# Shaping a nanobody against ribosomal protein uL29

The starting design is a 124-residue nanobody (VHH) set against a largely helical surface of the large ribosomal subunit protein uL29 from a Chloroflexia bacterium. All structures here are computed rather than measured, so read every effect on binding as a prediction.

Target sequence: MNATEIRALDDIQLEGQLTALHGEWRDLRFDEAVGKLTTTSRIREIRRSIARIHTIRTERTLDAALQAGEPIRQKRRERSAPSWKGKKR

Starting nanobody: QVQLQESGGGLEQAGDSLRLSCAASGLTSRYYAIGWFRQAPGKEREFVAYILVAVGVTYYTNSVKGRFTISRDNAKNTVYLQMNSLKPEDTAVYYCARDSNLLSFLNEEDYDYWGQGTQVTVSS

Structure prediction before any mutation:
Amino acid sequence: MNATEIRALDDIQLEGQLTALHGEWRDLRFDEAVGKLTTTSRIREIRRSIARIHTIRTERTLDAALQAGEPIRQKRRERSAPSWKGKKR
Amino acid sequence: QVQLQESGGGLEQAGDSLRLSCAASGLTSRYYAIGWFRQAPGKEREFVAYILVAVGVTYYTNSVKGRFTISRDNAKNTVYLQMNSLKPEDTAVYYCARDSNLLSFLNEEDYDYWGQGTQVTVSS
Repeated sequence: MNATEIRALDDIQLEGQLTALHGEWRDLRFDEAVGKLTTTSRIREIRRSIARIHTIRTERTLDAALQAGEPIRQKRRERSAPSWKGKKR
Repeated sequence: QVQLQESGGGLEQAGDSLRLSCAASGLTSRYYAIGWFRQAPGKEREFVAYILVAVGVTYYTNSVKGRFTISRDNAKNTVYLQMNSLKPEDTAVYYCARDSNLLSFLNEEDYDYWGQGTQVTVSS
């Protein structure tokens, strides 16, 4: 799932996806424990997807905090910038 | 082997209702999703609706929200698409597909099994 798809989901829908991913991961671990072949790449995909969902949810929390009115001090790249030209910004 | 079969397509008038079915067989895991896609003549296939079968969470494209409802019958391994308030722009071949990734609902490339399609035609 790419970031655009994750961003199209609300938090309730994302919790549903997390529930299903954790459920599948649990079943895959059980299959390994009883000697069934499992796909290690699928477990890796599940873990990456869980992490990406959490990253997006963290971004939403930060965006909500910014919109709730704390002043935002932007870190500008223009430390150097420009070189030289006096009262340039 | 997983197989999907759509049924229920037909000719309807604008404002009418139609119910599509997607029967699944050969499933090896309870963790999957079913997506509905449609392809109008001369257009690319597009996403319509999605159900995460294990937990029952649903997603819809904006043009069908409030008109279409996706549901499941786990005893029959069948997913339904109830299409109400049909419009001529709903005319397409409708496909169901299985998403075993649980993570992708827009990208048809992530669906591993596809039905053969059922025609829905809505006249004005």

Numbering runs sequentially along each chain, without an antibody scheme. In the binder's CDR1, R30 forms a salt bridge with target D27, and Y31 lies across target A20, G23, E24 and D27. CDR2 covers the target from L9 to A20. CDR3 reaches target M1, E5, L9, A20 and E24, and its backbone hydrogen-bonds to target E5 and R42.

Each variant changes the binder and is compared with the baseline, the best design so far.

## 1. Y31->M

Once Y31->M is introduced, the interaction with the target is predicted to weaken. Tyrosine lays a flat ring over the helix at target A20 and G23, where small residues leave room. Flexible methionine probably covers that patch less well, though the variant has no reliable pose to inspect.

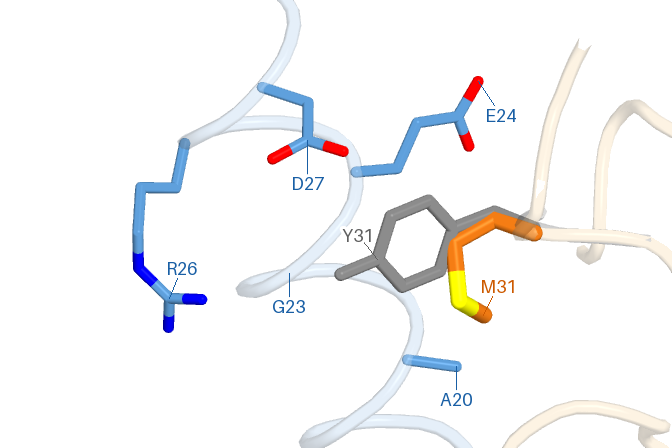
Y31->M, laid onto the earlier design's pose near target A20, G23, E24, R26 and D27, with the old side chain gray, the new one orange and the target blue. Throughout, dashed lines are the polar contacts of just the one model drawn; the text follows the consensus of the predictions, so the two can differ.

## 2. Y50->F

Introduced into this binder, Y50->F is a large predicted setback. The change removes only a hydroxyl from a CDR2 residue that just grazes target Q17. So faint a contact does not explain the loss, and the variant cannot be placed with confidence.

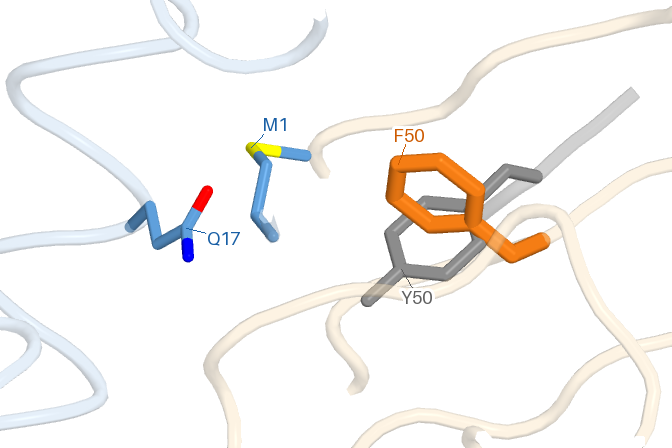
Y50->F, with target M1 and Q17.

## 3. V57->Y

The complex with the V57->Y variant is modelled as far less tight than the baseline. Valine sits against target Q13 and G16, and glycine lets a partner come close to the helix backbone. Tyrosine may be too bulky there, although its placement is uncertain.

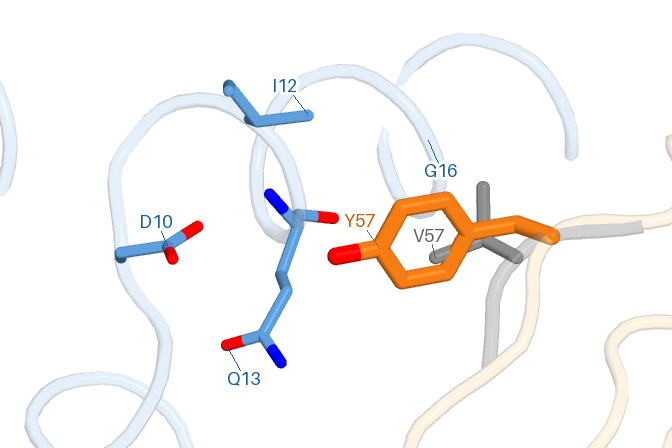
V57->Y, with target D10, I12, Q13 and G16.

## 4. S100->Y

Of the baseline and the S100->Y variant, neither is predicted to bind appreciably better. This CDR3 serine makes a backbone hydrogen bond with target R42, which tyrosine only brushes. That bond seems dispensable here, and the starting design stays.

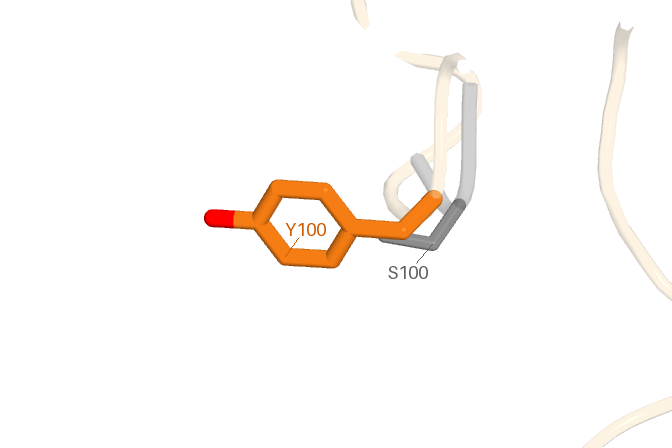
S100->Y, with no target residue close enough to draw.

## 5. R30->Y

With R30->Y in place, the computed interaction weakens. Neutral tyrosine cannot reproduce arginine's salt bridge with target D27. Lost charge pairing is a plausible cause, but no dependable pose confirms it.

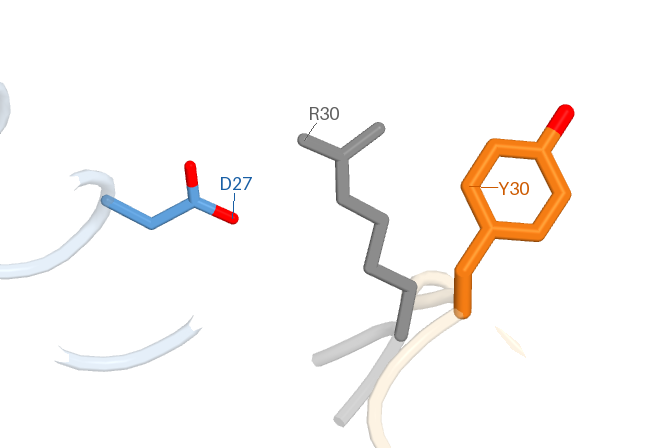
R30->Y, with target D27.

## 6. N101->T + L102->Y + F105->L

Together, N101->T + L102->Y + F105->L are a predicted setback. In the baseline, binder N101 hydrogen-bonds through its backbone to target R42, L102 rests on target A20 and E24, and F105 covers target M1, E5 and L9. Enlarging one hydrophobic side chain while shrinking another could spoil CDR3's fit, but the pose is uncertain and no single change can be blamed.

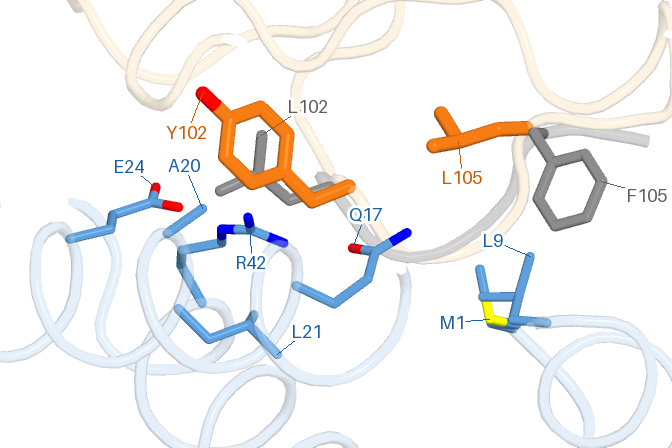
L102->Y and F105->L, with target M1, L9, Q17, A20, L21, E24 and R42.

## 7. N107->R

The N107->R variant is predicted to form a far tighter complex than the baseline, and it takes over that role. Asparagine just reaches target E5, and arginine touches target N2 and E5 only lightly. Elsewhere, binder L103 settles onto target Q17, while binder D110 comes near the like-charged E5. Arginine's positive charge may ease that repulsion, though these contacts hardly account for so large a gain.

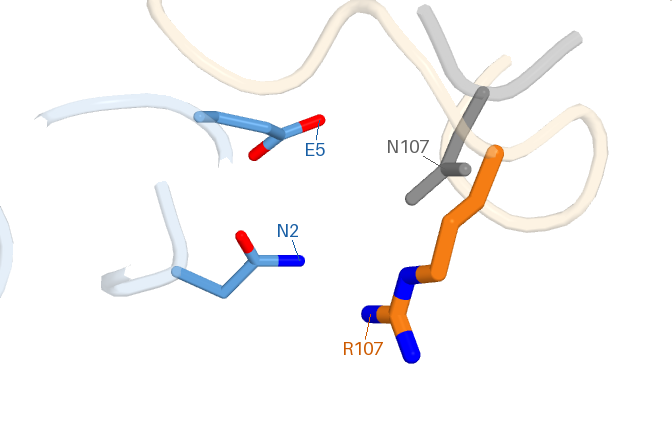
N107->R, with target N2 and E5.

## 8. L106->G

Between the baseline and the L106->G variant, the baseline is by far the better predicted binder. Leucine lies against target E5 and hydrogen-bonds to it through the backbone, while glycine keeps no lasting contact. Binder R107 gains a salt bridge to E5, but L52, Y59 and L103 lose packing on target A20, A8 and Q17, respectively. In this setting, glycine's flexibility may loosen the surrounding interface.

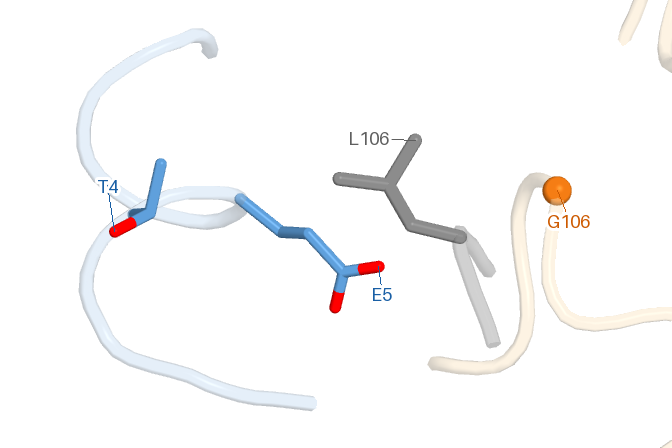
L106->G, with target T4 and E5.

## 9. T58->R + L102->R + F105->L

Once T58->R + L102->R + F105->L are introduced, predicted binding weakens and the pose shifts. Position 58 loses its backbone hydrogen bond to target Q13. Position 102 trades packing on target A20, L21 and E24 for a salt bridge with target E5, and position 105 leaves target M1, E5 and L9 to skim Q17.

Binder Y31 and Y59 gain hydrogen bonds to target D27 and D10, but Y31 and L52 both slip off target A20. The new polar contacts apparently do not repay the lost fit.

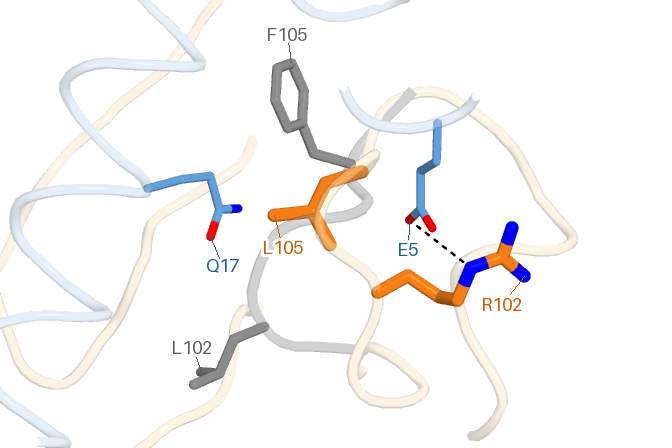
L102->R and F105->L, with the old binder laid onto the new pose beside target E5 and Q17.

## 10. S100->Q + L103->S + F105->M

The combination S100->Q + L103->S + F105->M is a major setback for modelled binding, and yields no trustworthy pose. Baseline L103 nestles among target M1, Q17, L21 and S49, F105 covers target M1, E5 and L9, and the S100 backbone bonds to target R42. Giving up a leucine and an aromatic ring plausibly costs hydrophobic packing, but the changes cannot be separated.

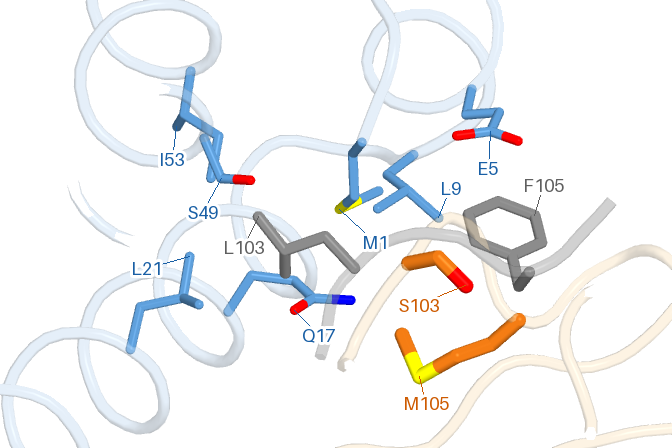
L103->S and F105->M, with target M1, E5, L9, Q17, L21, S49 and I53.

## 11. S100->R

The complex with the S100->R variant is expected to be less tight than the baseline. Serine's backbone bond to target R42 disappears, and arginine finds no steady partner. Binder S104 gains a hydrogen bond to target E5, but L103 comes away from target Q17 and L21. Since tyrosine gave up the R42 bond harmlessly, the lost packing is the likelier cause.

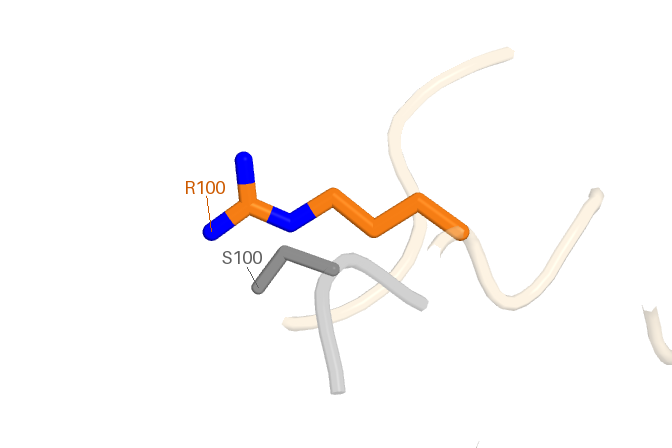
S100->R, with no target residue near enough to show.

## 12. D99->S

Of the baseline and the D99->S variant, neither has a clear predicted edge, so the baseline stays. Neither side chain holds onto the target. Binder Y31 gains a hydrogen bond to the backbone of target G23, and the L102 backbone gains one to target Q17. Meanwhile, binder L103 swaps target L21 for I6, and F105 leaves target M1. These shifts seem to cancel.

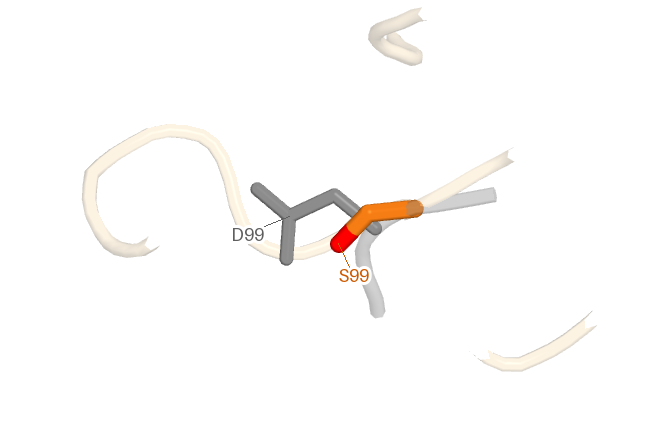
D99->S, with no target residue close enough to draw.

## 13. L103->Y + S104->V + R107->N

When L103->Y + S104->V + R107->N are introduced, the predicted interaction weakens sharply. Tyrosine keeps leucine's contact with target M1 but loses Q17, L21 and S49. Positions 104 and 107 lose their light touches around target E5, while the backbone of binder N101 gains a bond to target R42. Because this variant undoes the helpful N107->R, the loss cannot be pinned on tyrosine.

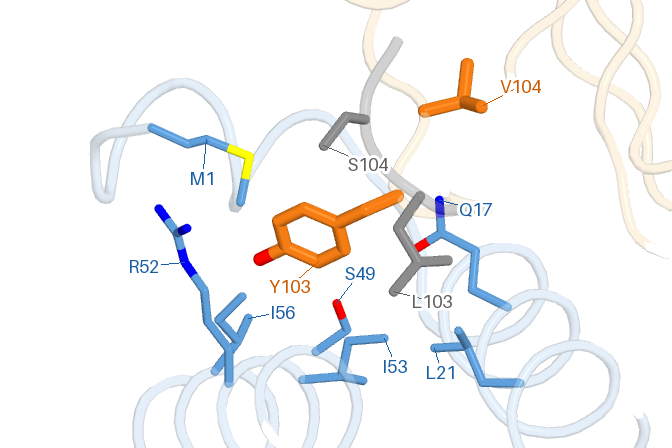
L103->Y and S104->V, with target M1, Q17, L21, S49, R52, I53 and I56.

## 14. Y50->F

Introduced into the current baseline, Y50->F is again a large predicted setback. This time the tyrosine hydrogen-bonds to target Q17, and phenylalanine lacks the hydroxyl to do so. The variant's pose is unresolved, but the same result in two backgrounds suggests that this hydroxyl matters.

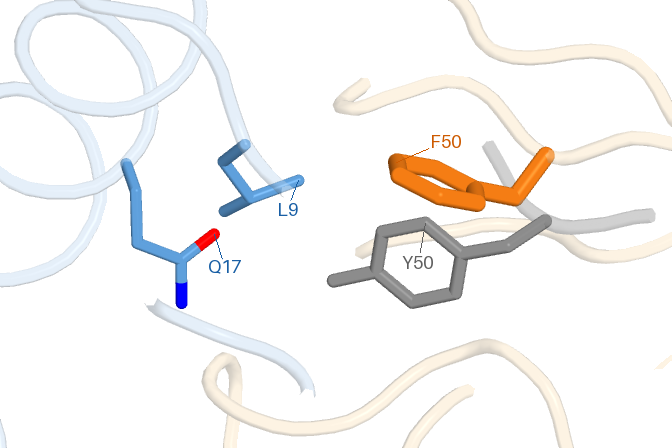
Y50->F, with target L9 and Q17.

## 15. L52->K + V55->I + Y59->N

The complex with the L52->K + V55->I + Y59->N variant is computed to be far weaker than the baseline. Binder L52 normally rests on target Q17 and A20, V55 on target G16, T19 and A20, and Y59 on target A8 and L9. Added charge, added bulk and a lost ring could each disturb CDR2's close fit. With no convincing pose, their shares remain unknown.

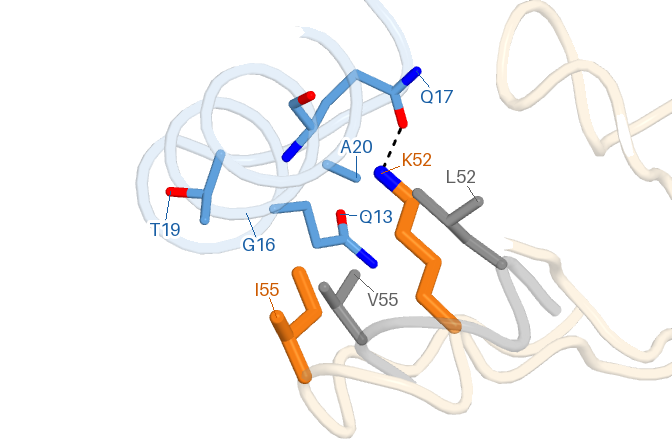
V55->I and L52->K, with target Q13, G16, Q17, T19 and A20.

## 16. L52->N

Between the baseline and the L52->N variant, the variant is the better predicted binder, and it is carried forward. Leucine's packing on target Q17 and A20 gives way to a hydrogen bond with Q17, whose amide is a natural partner for asparagine. Binder V57 also reaches Q17, and Y31 bonds to the backbone of target G23, although L102 loses target L21. A compact polar residue appears to suit this spot.

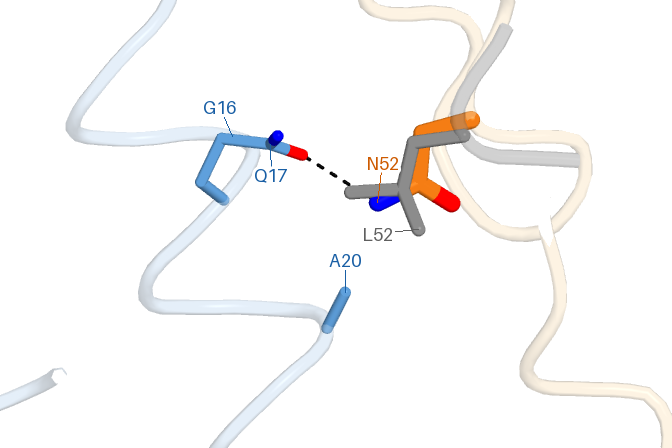
L52->N, with target G16, Q17 and A20.

## 17. V57->T

Once V57->T is introduced, modelled binding weakens. Threonine has nearly valine's shape, with a hydroxyl replacing a methyl. It keeps target Q13 and Q17 but loses G16, and binder Y31 loses its bond to target G23. Taken with the tyrosine result, this suggests that position 57 prefers something both small and nonpolar.

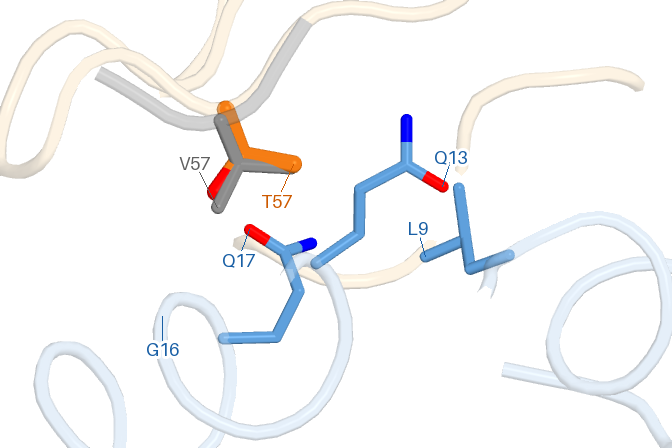
V57->T, with target L9, Q13, G16 and Q17.

## 18. D99->S + S100->R + L106->G

Introduced together, D99->S + S100->R + L106->G are a predicted improvement and give a new baseline. Position 99 still stays clear of the target. Position 100, unengaged in the preceding baseline, now forms a salt bridge with target E24. It also lies against target R42 and bonds to it through the backbone, despite their like charges. Glycine gives up leucine's packing on target E5 but keeps the backbone hydrogen bond.

Binder V57 gains target L9, Y59 moves from L9 to E5, and L102 regains target L21. Binder Y31 and N101 lose their hydrogen bonds to target G23 and R42.

Singly, before L52->N, these changes were neutral or harmful. Removing the neighboring aspartate and loosening the loop may free R100 to reach target E24, but no variant separates that idea from the influence of binder N52.

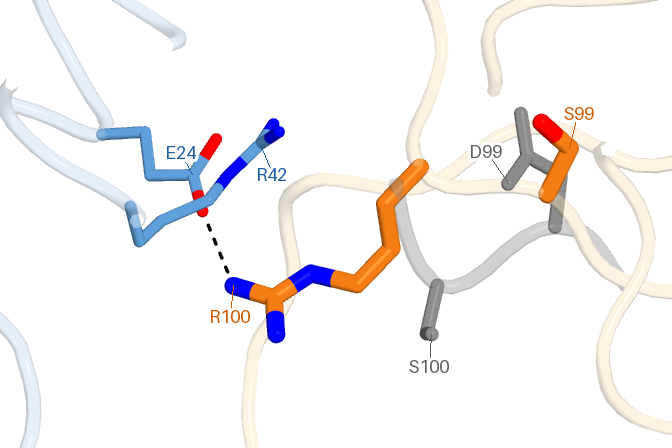
S100->R and D99->S, with target E24 and R42.

## What this target wants from a binder

The best design overall is variant 18, which carries L52->N + D99->S + S100->R + L106->G + N107->R. It is predicted to bind far better than the start, with a confidently modelled interface.

Final nanobody: QVQLQESGGGLEQAGDSLRLSCAASGLTSRYYAIGWFRQAPGKEREFVAYINVAVGVTYYTNSVKGRFTISRDNAKNTVYLQMNSLKPEDTAVYYCARSRNLLSFGREEDYDYWGQGTQVTVSS

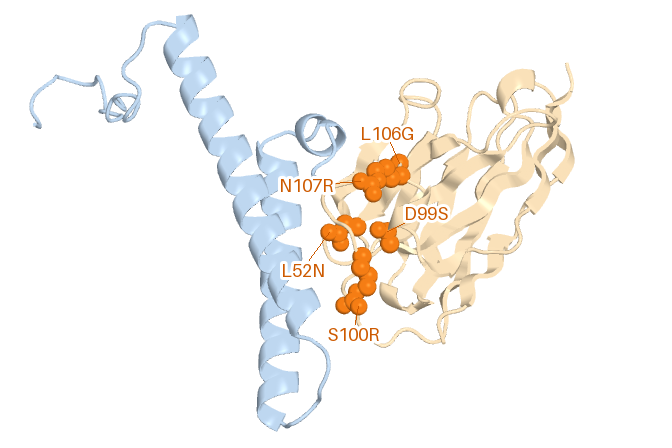
The final complex, with the target pale blue, the binder pale orange and side chains that differ from the start as orange spheres.

Along the target helix from Q13 to E24, the predictions favor a close fit. Binder Y31 lays a ring over target A20 and G23, and small nonpolar V55 and V57 flank target G16. Target Q17 draws hydrogen bonds from binder Y50, N52 and the L102 backbone, while the T58 backbone holds target Q13.

In CDR3, the favored design keeps hydrophobic side chains: L102 on target L21, L103 among target I6, S49, R52 and I53, and F105 on target E5, I6 and L9. These positions were only changed in groups, so their individual worth is less certain. The backbone at binder positions 105 and 106 bonds to target E5. Arginine is favored at 107, and at 100 only in the final combination, where it pairs with target E24.

The predictions argue against removing the Y50 hydroxyl, placing bulk or polarity at 57, using methionine at 31 or tyrosine at 30, and trading CDR3 packing for new charge pairs. They also discourage making S100->R or L106->G alone, since both help only as part of a combination.